# Tuning a minibinder against a bacterial hydrogenase subunit domain

The target is a bacterial F420-non-reducing hydrogenase iron-sulfur subunit D domain-containing protein.

Target sequence: MTEFEPKIIAFCCHYCALAAADVAGKTGLQFSPNIRIIRVLCTGKIEVPHLLKAFESGADGVVVISCKFGECYFKEGNFRAQKKVERAQSLLQEAGLKPERLLFDFVPGPGAKKFVDILNGMTERVRSLGPNPSVH

Starting binder: PNYSDDEAKEYVIWLKAMIKMLDKAAKTGKMSKKEAKKYKKQTKKLLKIFKKGNVPKKYAKEVDYIASQLKKNGLADELMREYARGLN

Co-folded model of the target and the binder:
């Protein structure tokens, strides 16, 4: 039996991805090579259609990773991203997809270990859920 | 619960970068000298704690608060660049 290889898209704050990749490389932390990291300048610019389109294009899981270190006093970008993910999760459920296929989380500024843990946890979750049934 | 040794090392590099950015903030006028001095004093205390190891995770709130003040004052990009430099 060929094991299912999850296709995961990770939308990452530019700063989180840059710092996390550097530290992971220097410390040997590993995550699945099948994860596609998409660097965005601000996760608050991600819209619900972008998240749904990722699943329509064949992603088995999507994670949005924001820096806990916010842009401004009100942390609006991170808050906006979290609300958009919650809305997209509801739409996935209405469409018959498990909302757990889409996650949002924070990493701190010095967050390489947590970043890798989020990605590895997502990989394990999607293996448990199986392939995205909406692409047959 | 405590940070691992590797996590604490990440924080040491981060805190050192924060101190440099607080100095820069005062020199460039992006933060008052009084505010920068206050946060620098707090950050130096945190640095000593993280260098000793066995650091309780509760200290994350203090680190994050000071980092947010740097970001609020327009130093987020420079902080991340200085942190990345310290990783090399």

Nothing here is measured in the lab: all structures and binding effects are computational predictions.

1. Summary for Tyr83→Thr: a predicted setback. In the starting design, Tyr83 on the binder's fourth helix rests against the target's Ala19 and Pro110. Threonine keeps a hydroxyl but probably lacks the reach to span both, and the mutant has no reliable binding pose. The starting design remains the running best.

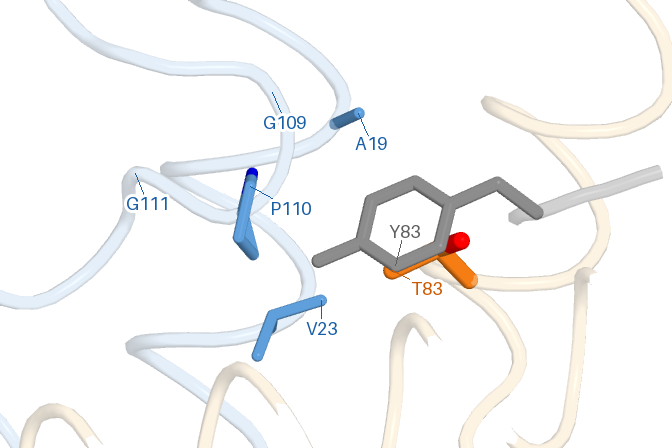
Tyr83→Thr near the target's Ala19 and Pro110, with the old side chain in gray, the new one in orange and target residues in blue. Each close-up shows one of several predicted models, with close polar atoms joined by dashes; the text counts only contacts that most of the models share.

2. A change is made to the binder's first helix: Glu10→Lys. The predicted outcome for binding is a steep decline. Glu10 lies against the target's Pro110, while the mutant cannot be placed with confidence. Reversing the charge may be unwelcome so near the target's positive Lys113.

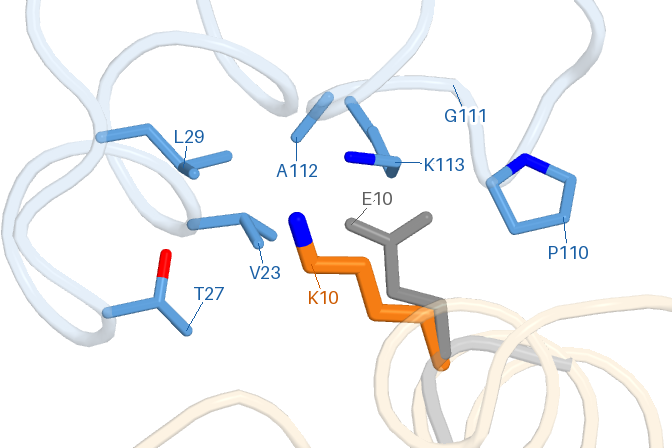
Glu10→Lys, overlaid on the earlier pose, with the target's Pro110 and Lys113.

3. The computed binding call for Glu10→Arg, Leu87→Trp and Asn88→Asp is a heavy loss. Beforehand, Glu10 touches the target's Pro110, while in the binder's tail Leu87 meets the target's Val23 and Asn88 hydrogen-bonds to its Lys26. The mutant's position is uncertain. Positive charge at position 10 is again a suspect, but the bulkier residue at 87 or the new acid at 88 could also contribute.

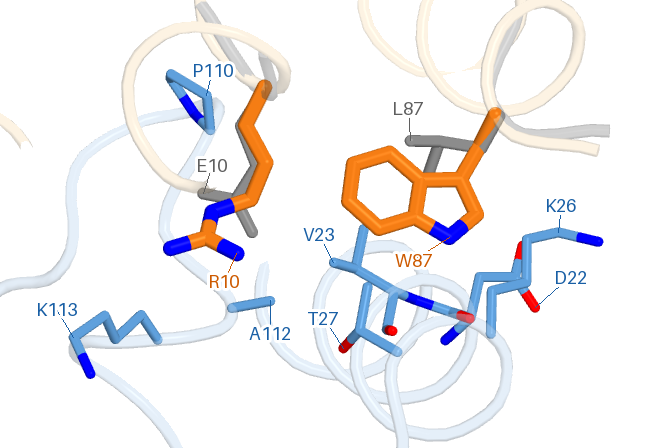
Glu10→Arg and Leu87→Trp, overlaid on the earlier pose, with the target's Val23, Pro110 and Lys113.

4. The mutant carrying Tyr11→Ile, Asp64→Glu and Leu79→Arg is predicted to bind much worse. The original Tyr11 leans on the target's Pro110, Asp64 grazes its Lys68, and Leu79 sits against its Phe69. Two nonpolar contacts are altered at once and no dependable pose emerges, so the substitutions' effects cannot be separated.

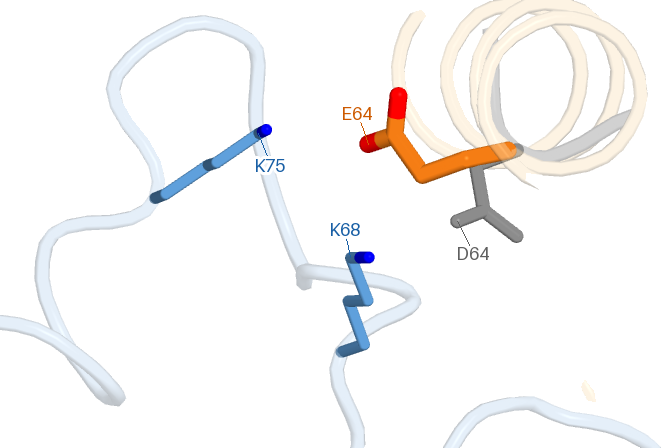
Asp64→Glu, overlaid on the earlier pose, with the target's Lys68 and Lys75.

5. Against the target, Leu79→Arg alone performs far worse than the running best in the prediction. Leucine, on the fourth helix, offers the target's Phe69 a compact, oily surface. Arginine is long and charged, probably a poor substitute here, and leaves the docking uncertain. This substitution could be enough to explain the previous mutant's result.

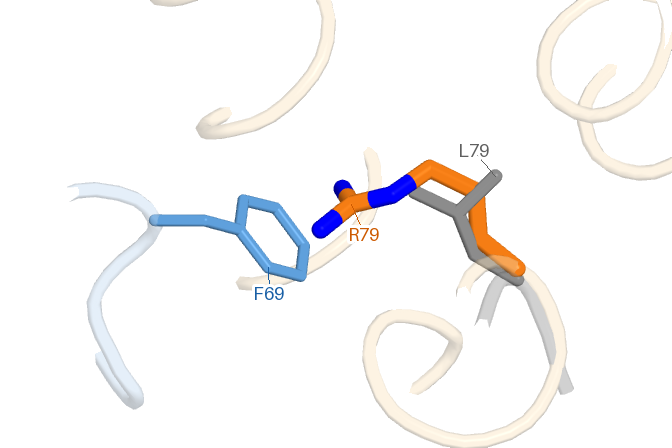
Leu79→Arg, overlaid on the earlier pose, beside the target's Phe69.

6. Summary for Glu7→Asp: a major predicted setback. Glu7, on the first helix, only brushes the target's Lys113, yet shortening it by one carbon leaves no trustworthy pose. So faint a contact does not explain the result, though aspartate's lower helix propensity might play a part.

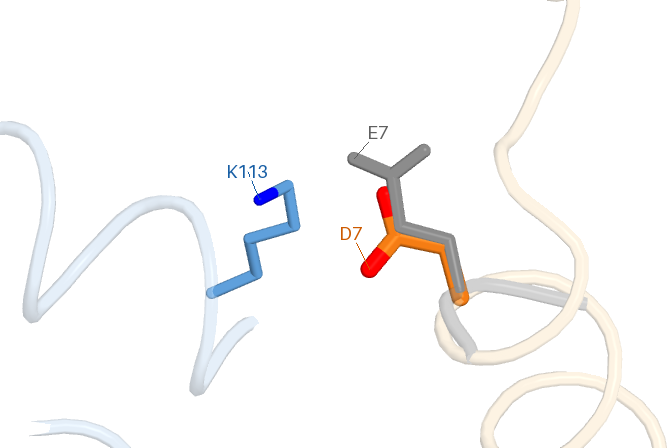
Glu7→Asp, overlaid on the earlier pose, beside the target's Lys113.

7. The next change to the binder is Leu79→Ala. The expected outcome for binding is a decline, though a milder one than with arginine. Alanine probably cannot cover the target's Phe69 as leucine does, and the placement is again doubtful. Together, the two substitutions suggest that this design needs both bulk and nonpolar character at position 79.

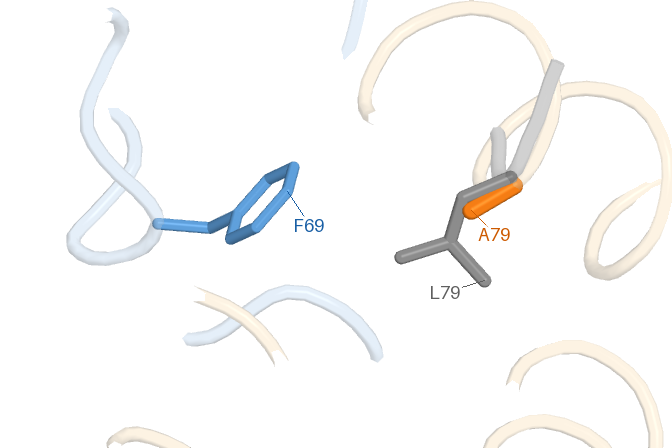
Leu79→Ala, overlaid on the earlier pose, beside the target's Phe69.

8. The predicted binding call for Glu7→Gln, Glu10→Arg and Tyr11→Arg is a large loss. Glu10 and Tyr11 both meet the target's Pro110, with Glu7 skimming its Lys113, and the mutant yields no credible complex. Losing an aromatic ring and making the first helix much more positive are both plausible causes.

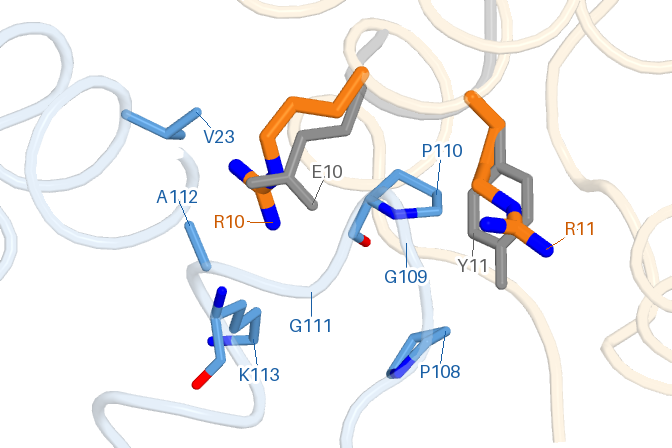
Glu10→Arg and Tyr11→Arg, overlaid on the earlier pose, with the target's Pro110 and Lys113.

9. The Met80→Tyr mutant is predicted to bind the target better. From the fourth helix, methionine packs only against the target's Tyr15. Tyrosine keeps that contact, adds Ala19, Phe69 and Gly109, and hydrogen-bonds to the Gly109 backbone. Its broad ring and polar tip seem well suited to bridging a target helix and two loops. Elsewhere, the binder's Tyr83 gains hydrogen bonds to the target backbone at Gly111 and Ala112, and its Lys71 gains one at Phe69, while its Asp77 stops packing against Tyr15. This mutant becomes the running best.

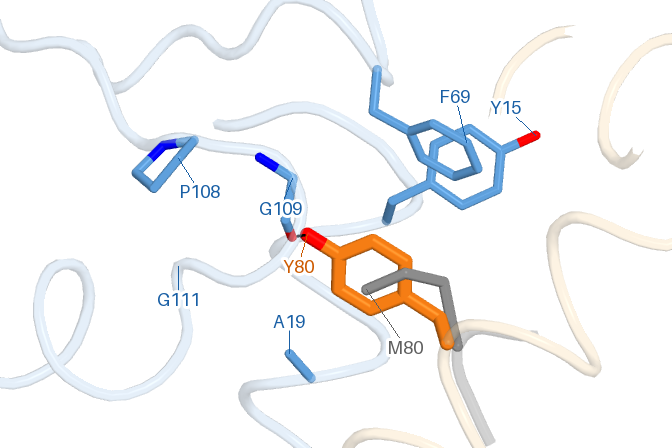
Met80→Tyr, with the old binder overlaid on the new pose, among the target's Tyr15, Ala19, Phe69 and Gly109.

10. In the prediction, the Trp14→Tyr mutant performs far worse than the running best. Trp14 extends from the first helix across the target's Phe69, Gly109 and Pro110. With tyrosine, no convincing pose is found. Being aromatic is apparently not enough, perhaps because it takes tryptophan's double ring to cover both loops.

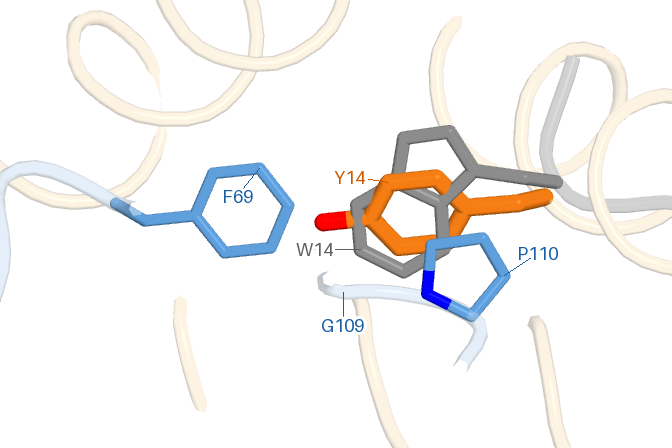
Trp14→Tyr with the target's Phe69, Gly109 and Pro110.

11. Summary for Asp64→Glu, Ser68→Tyr and Lys71→Gln: a large predicted improvement. All three lie on the binder's third helix. Where Asp64 only grazes the target's Lys68, the longer Glu64 packs against its Tyr73 and Phe74. Ser68 has no lasting contact, but Tyr68 lies across the target's Gly70, Glu71 and Phe74. The binder's Gln71 keeps lysine's packing against Phe69, adds Gly70, and shifts the hydrogen bond from the backbone of the target's Phe69 to that of its Glu71. The binder's Tyr80 lets go of Ala19. Wider coverage of this aromatic-rich patch probably explains the gain, though no single substitution can take the credit. All three join Tyr80 in the new running best.

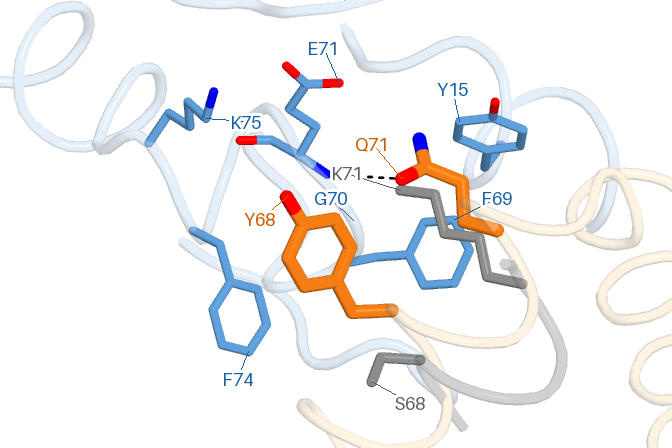
Lys71→Gln and Ser68→Tyr with the target's Phe69, Gly70, Glu71 and Phe74.

12. Three changes are made to the binder: Trp14→Tyr, Arg81→Tyr and Tyr83→Thr. The modelled outcome for binding is a sharp decline. Trp14 still covers the target's Phe69, Gly109 and Pro110, and Arg81 hardly reaches its Leu18. Tyr83 now packs against Ala19, Pro110 and Ala112 and hydrogen-bonds to the target backbone from Pro110 through Ala112. The mutant's pose is unresolved. The substitutions at 14 and 83 each hurt on their own earlier, so little can be said about position 81.

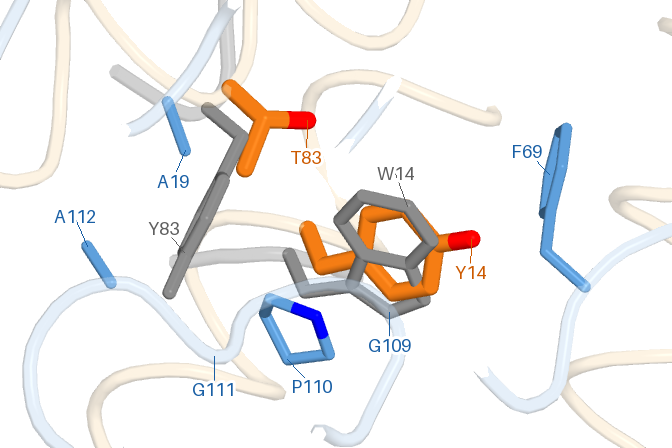
Tyr83→Thr and Trp14→Tyr with the target's Ala19, Phe69, Gly109 and Pro110.

13. The computed binding call for Tyr80→Asp is a severe loss. Tyr80 nestles among the target's Tyr15, Phe69 and Gly109, hydrogen-bonding to the last one's backbone. With aspartate, the binder has no well-defined placement. A short, charged side chain probably cannot fill this largely nonpolar space, which fits tyrosine's earlier advantage over methionine.

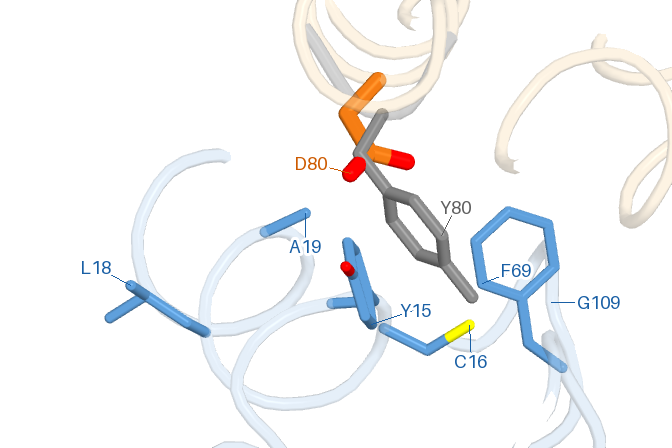
Tyr80→Asp with the target's Tyr15, Phe69 and Gly109.

14. The mutant with Asp6→Gln, Tyr68→Trp and Asn88→Thr is expected to bind much worse. At the binder's two ends, faint contacts with the target's Lys113 and Thr27 give way to Gln6 packing against Lys113 and Thr88 against Lys26. Trp68, however, keeps only Phe74, losing the target's Gly70 and Glu71. The binder's Glu64 also loses Phe74, and its Tyr80 regains Ala19 but gives up both packing and hydrogen bonding with Gly109. The larger ring may unsettle the central interface, although it is not tested alone.

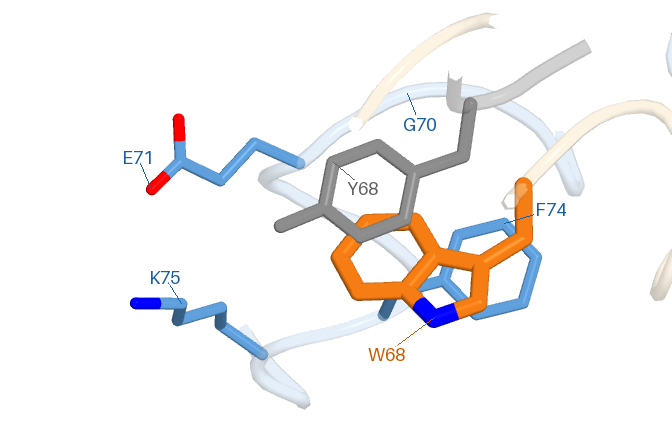
Tyr68→Trp with the target's Gly70, Glu71 and Phe74.

15. Against the target, the mutant with Trp14→Ile, Ala67→Ile and Arg81→His is predicted to fall far below the running best. Trp14 and Ala67 both contact the target's Phe69, while Arg81 just skims its Leu18. The new complex is too uncertain to interpret. Isoleucine may be too small at 14, as tyrosine seems to be, and too bulky at 67, but these effects are entangled.

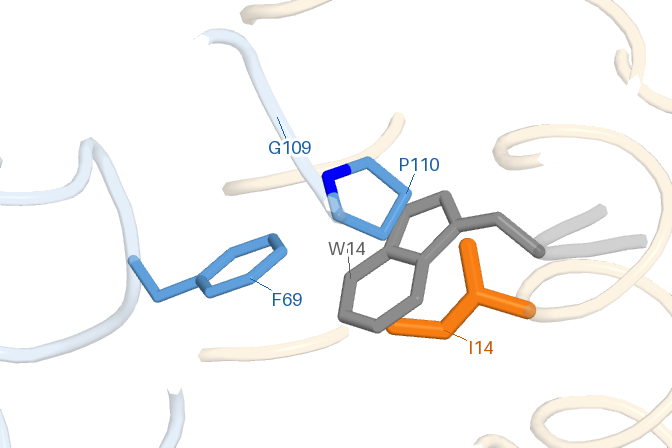
Trp14→Ile with the target's Phe69, Gly109 and Pro110.

16. Summary for Asp77→Leu, Tyr83→Lys and Asn88→Asp: a large predicted setback. Asp77 hydrogen-bonds to the target's His14 and rests against its Leu18, Tyr83 grips the target's Pro110–Ala112 stretch, and Asn88 lightly touches its Thr27. No secure pose remains. Leucine's side chain cannot hydrogen-bond and lysine has no ring to lay against proline, so either could contribute.

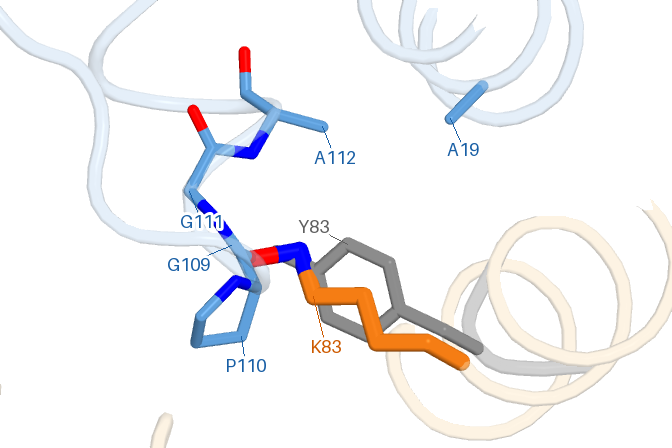
Tyr83→Lys with the target's Ala19, Pro110, Gly111 and Ala112.

The best design overall is mutant 11, carrying Asp64→Glu, Ser68→Tyr, Lys71→Gln and Met80→Tyr. It is predicted to bind far better than the starting design, with a confidently modelled interface.

Final binder: PNYSDDEAKEYVIWLKAMIKMLDKAAKTGKMSKKEAKKYKKQTKKLLKIFKKGNVPKKYAKEVEYIAYQLQKNGLADELYREYARGLN

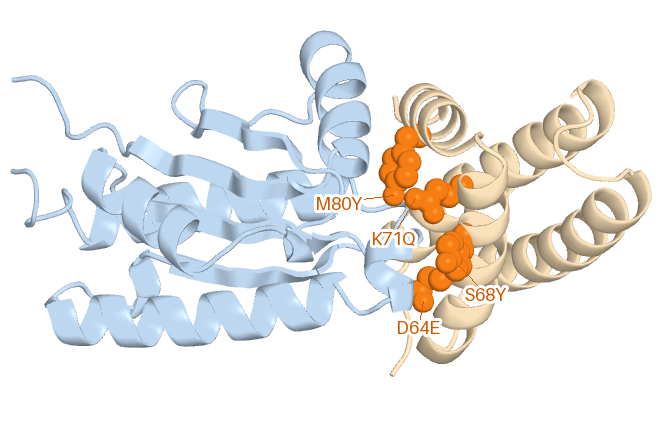
The final complex, with the target in pale blue, the binder in pale orange and the side chains that differ from the start as orange spheres.

For this target, the predictions favor large aromatic side chains around its Phe69 and its Gly109–Ala112 loop. On the binder, that means tryptophan at 14 to span both, and tyrosines at 80 and 83 to combine ring packing with hydrogen bonds to the target backbone. On the third helix, Glu64, Tyr68 and Gln71 are favored as a set, covering the target's Phe69–Phe74 stretch. Tyr11, Ala67 and Asp77 also make contacts, but are never varied alone.

The predictions argue against shrinking the rings at 14, 80 or 83, or placing positive charge at 10, where glutamate ends up against the target's Lys113. In the starting design, they also prefer glutamate to aspartate at 7, and leucine to arginine or alanine at 79. Extra bulk is no guarantee either: tryptophan at 68 reaches less of the target than tyrosine does.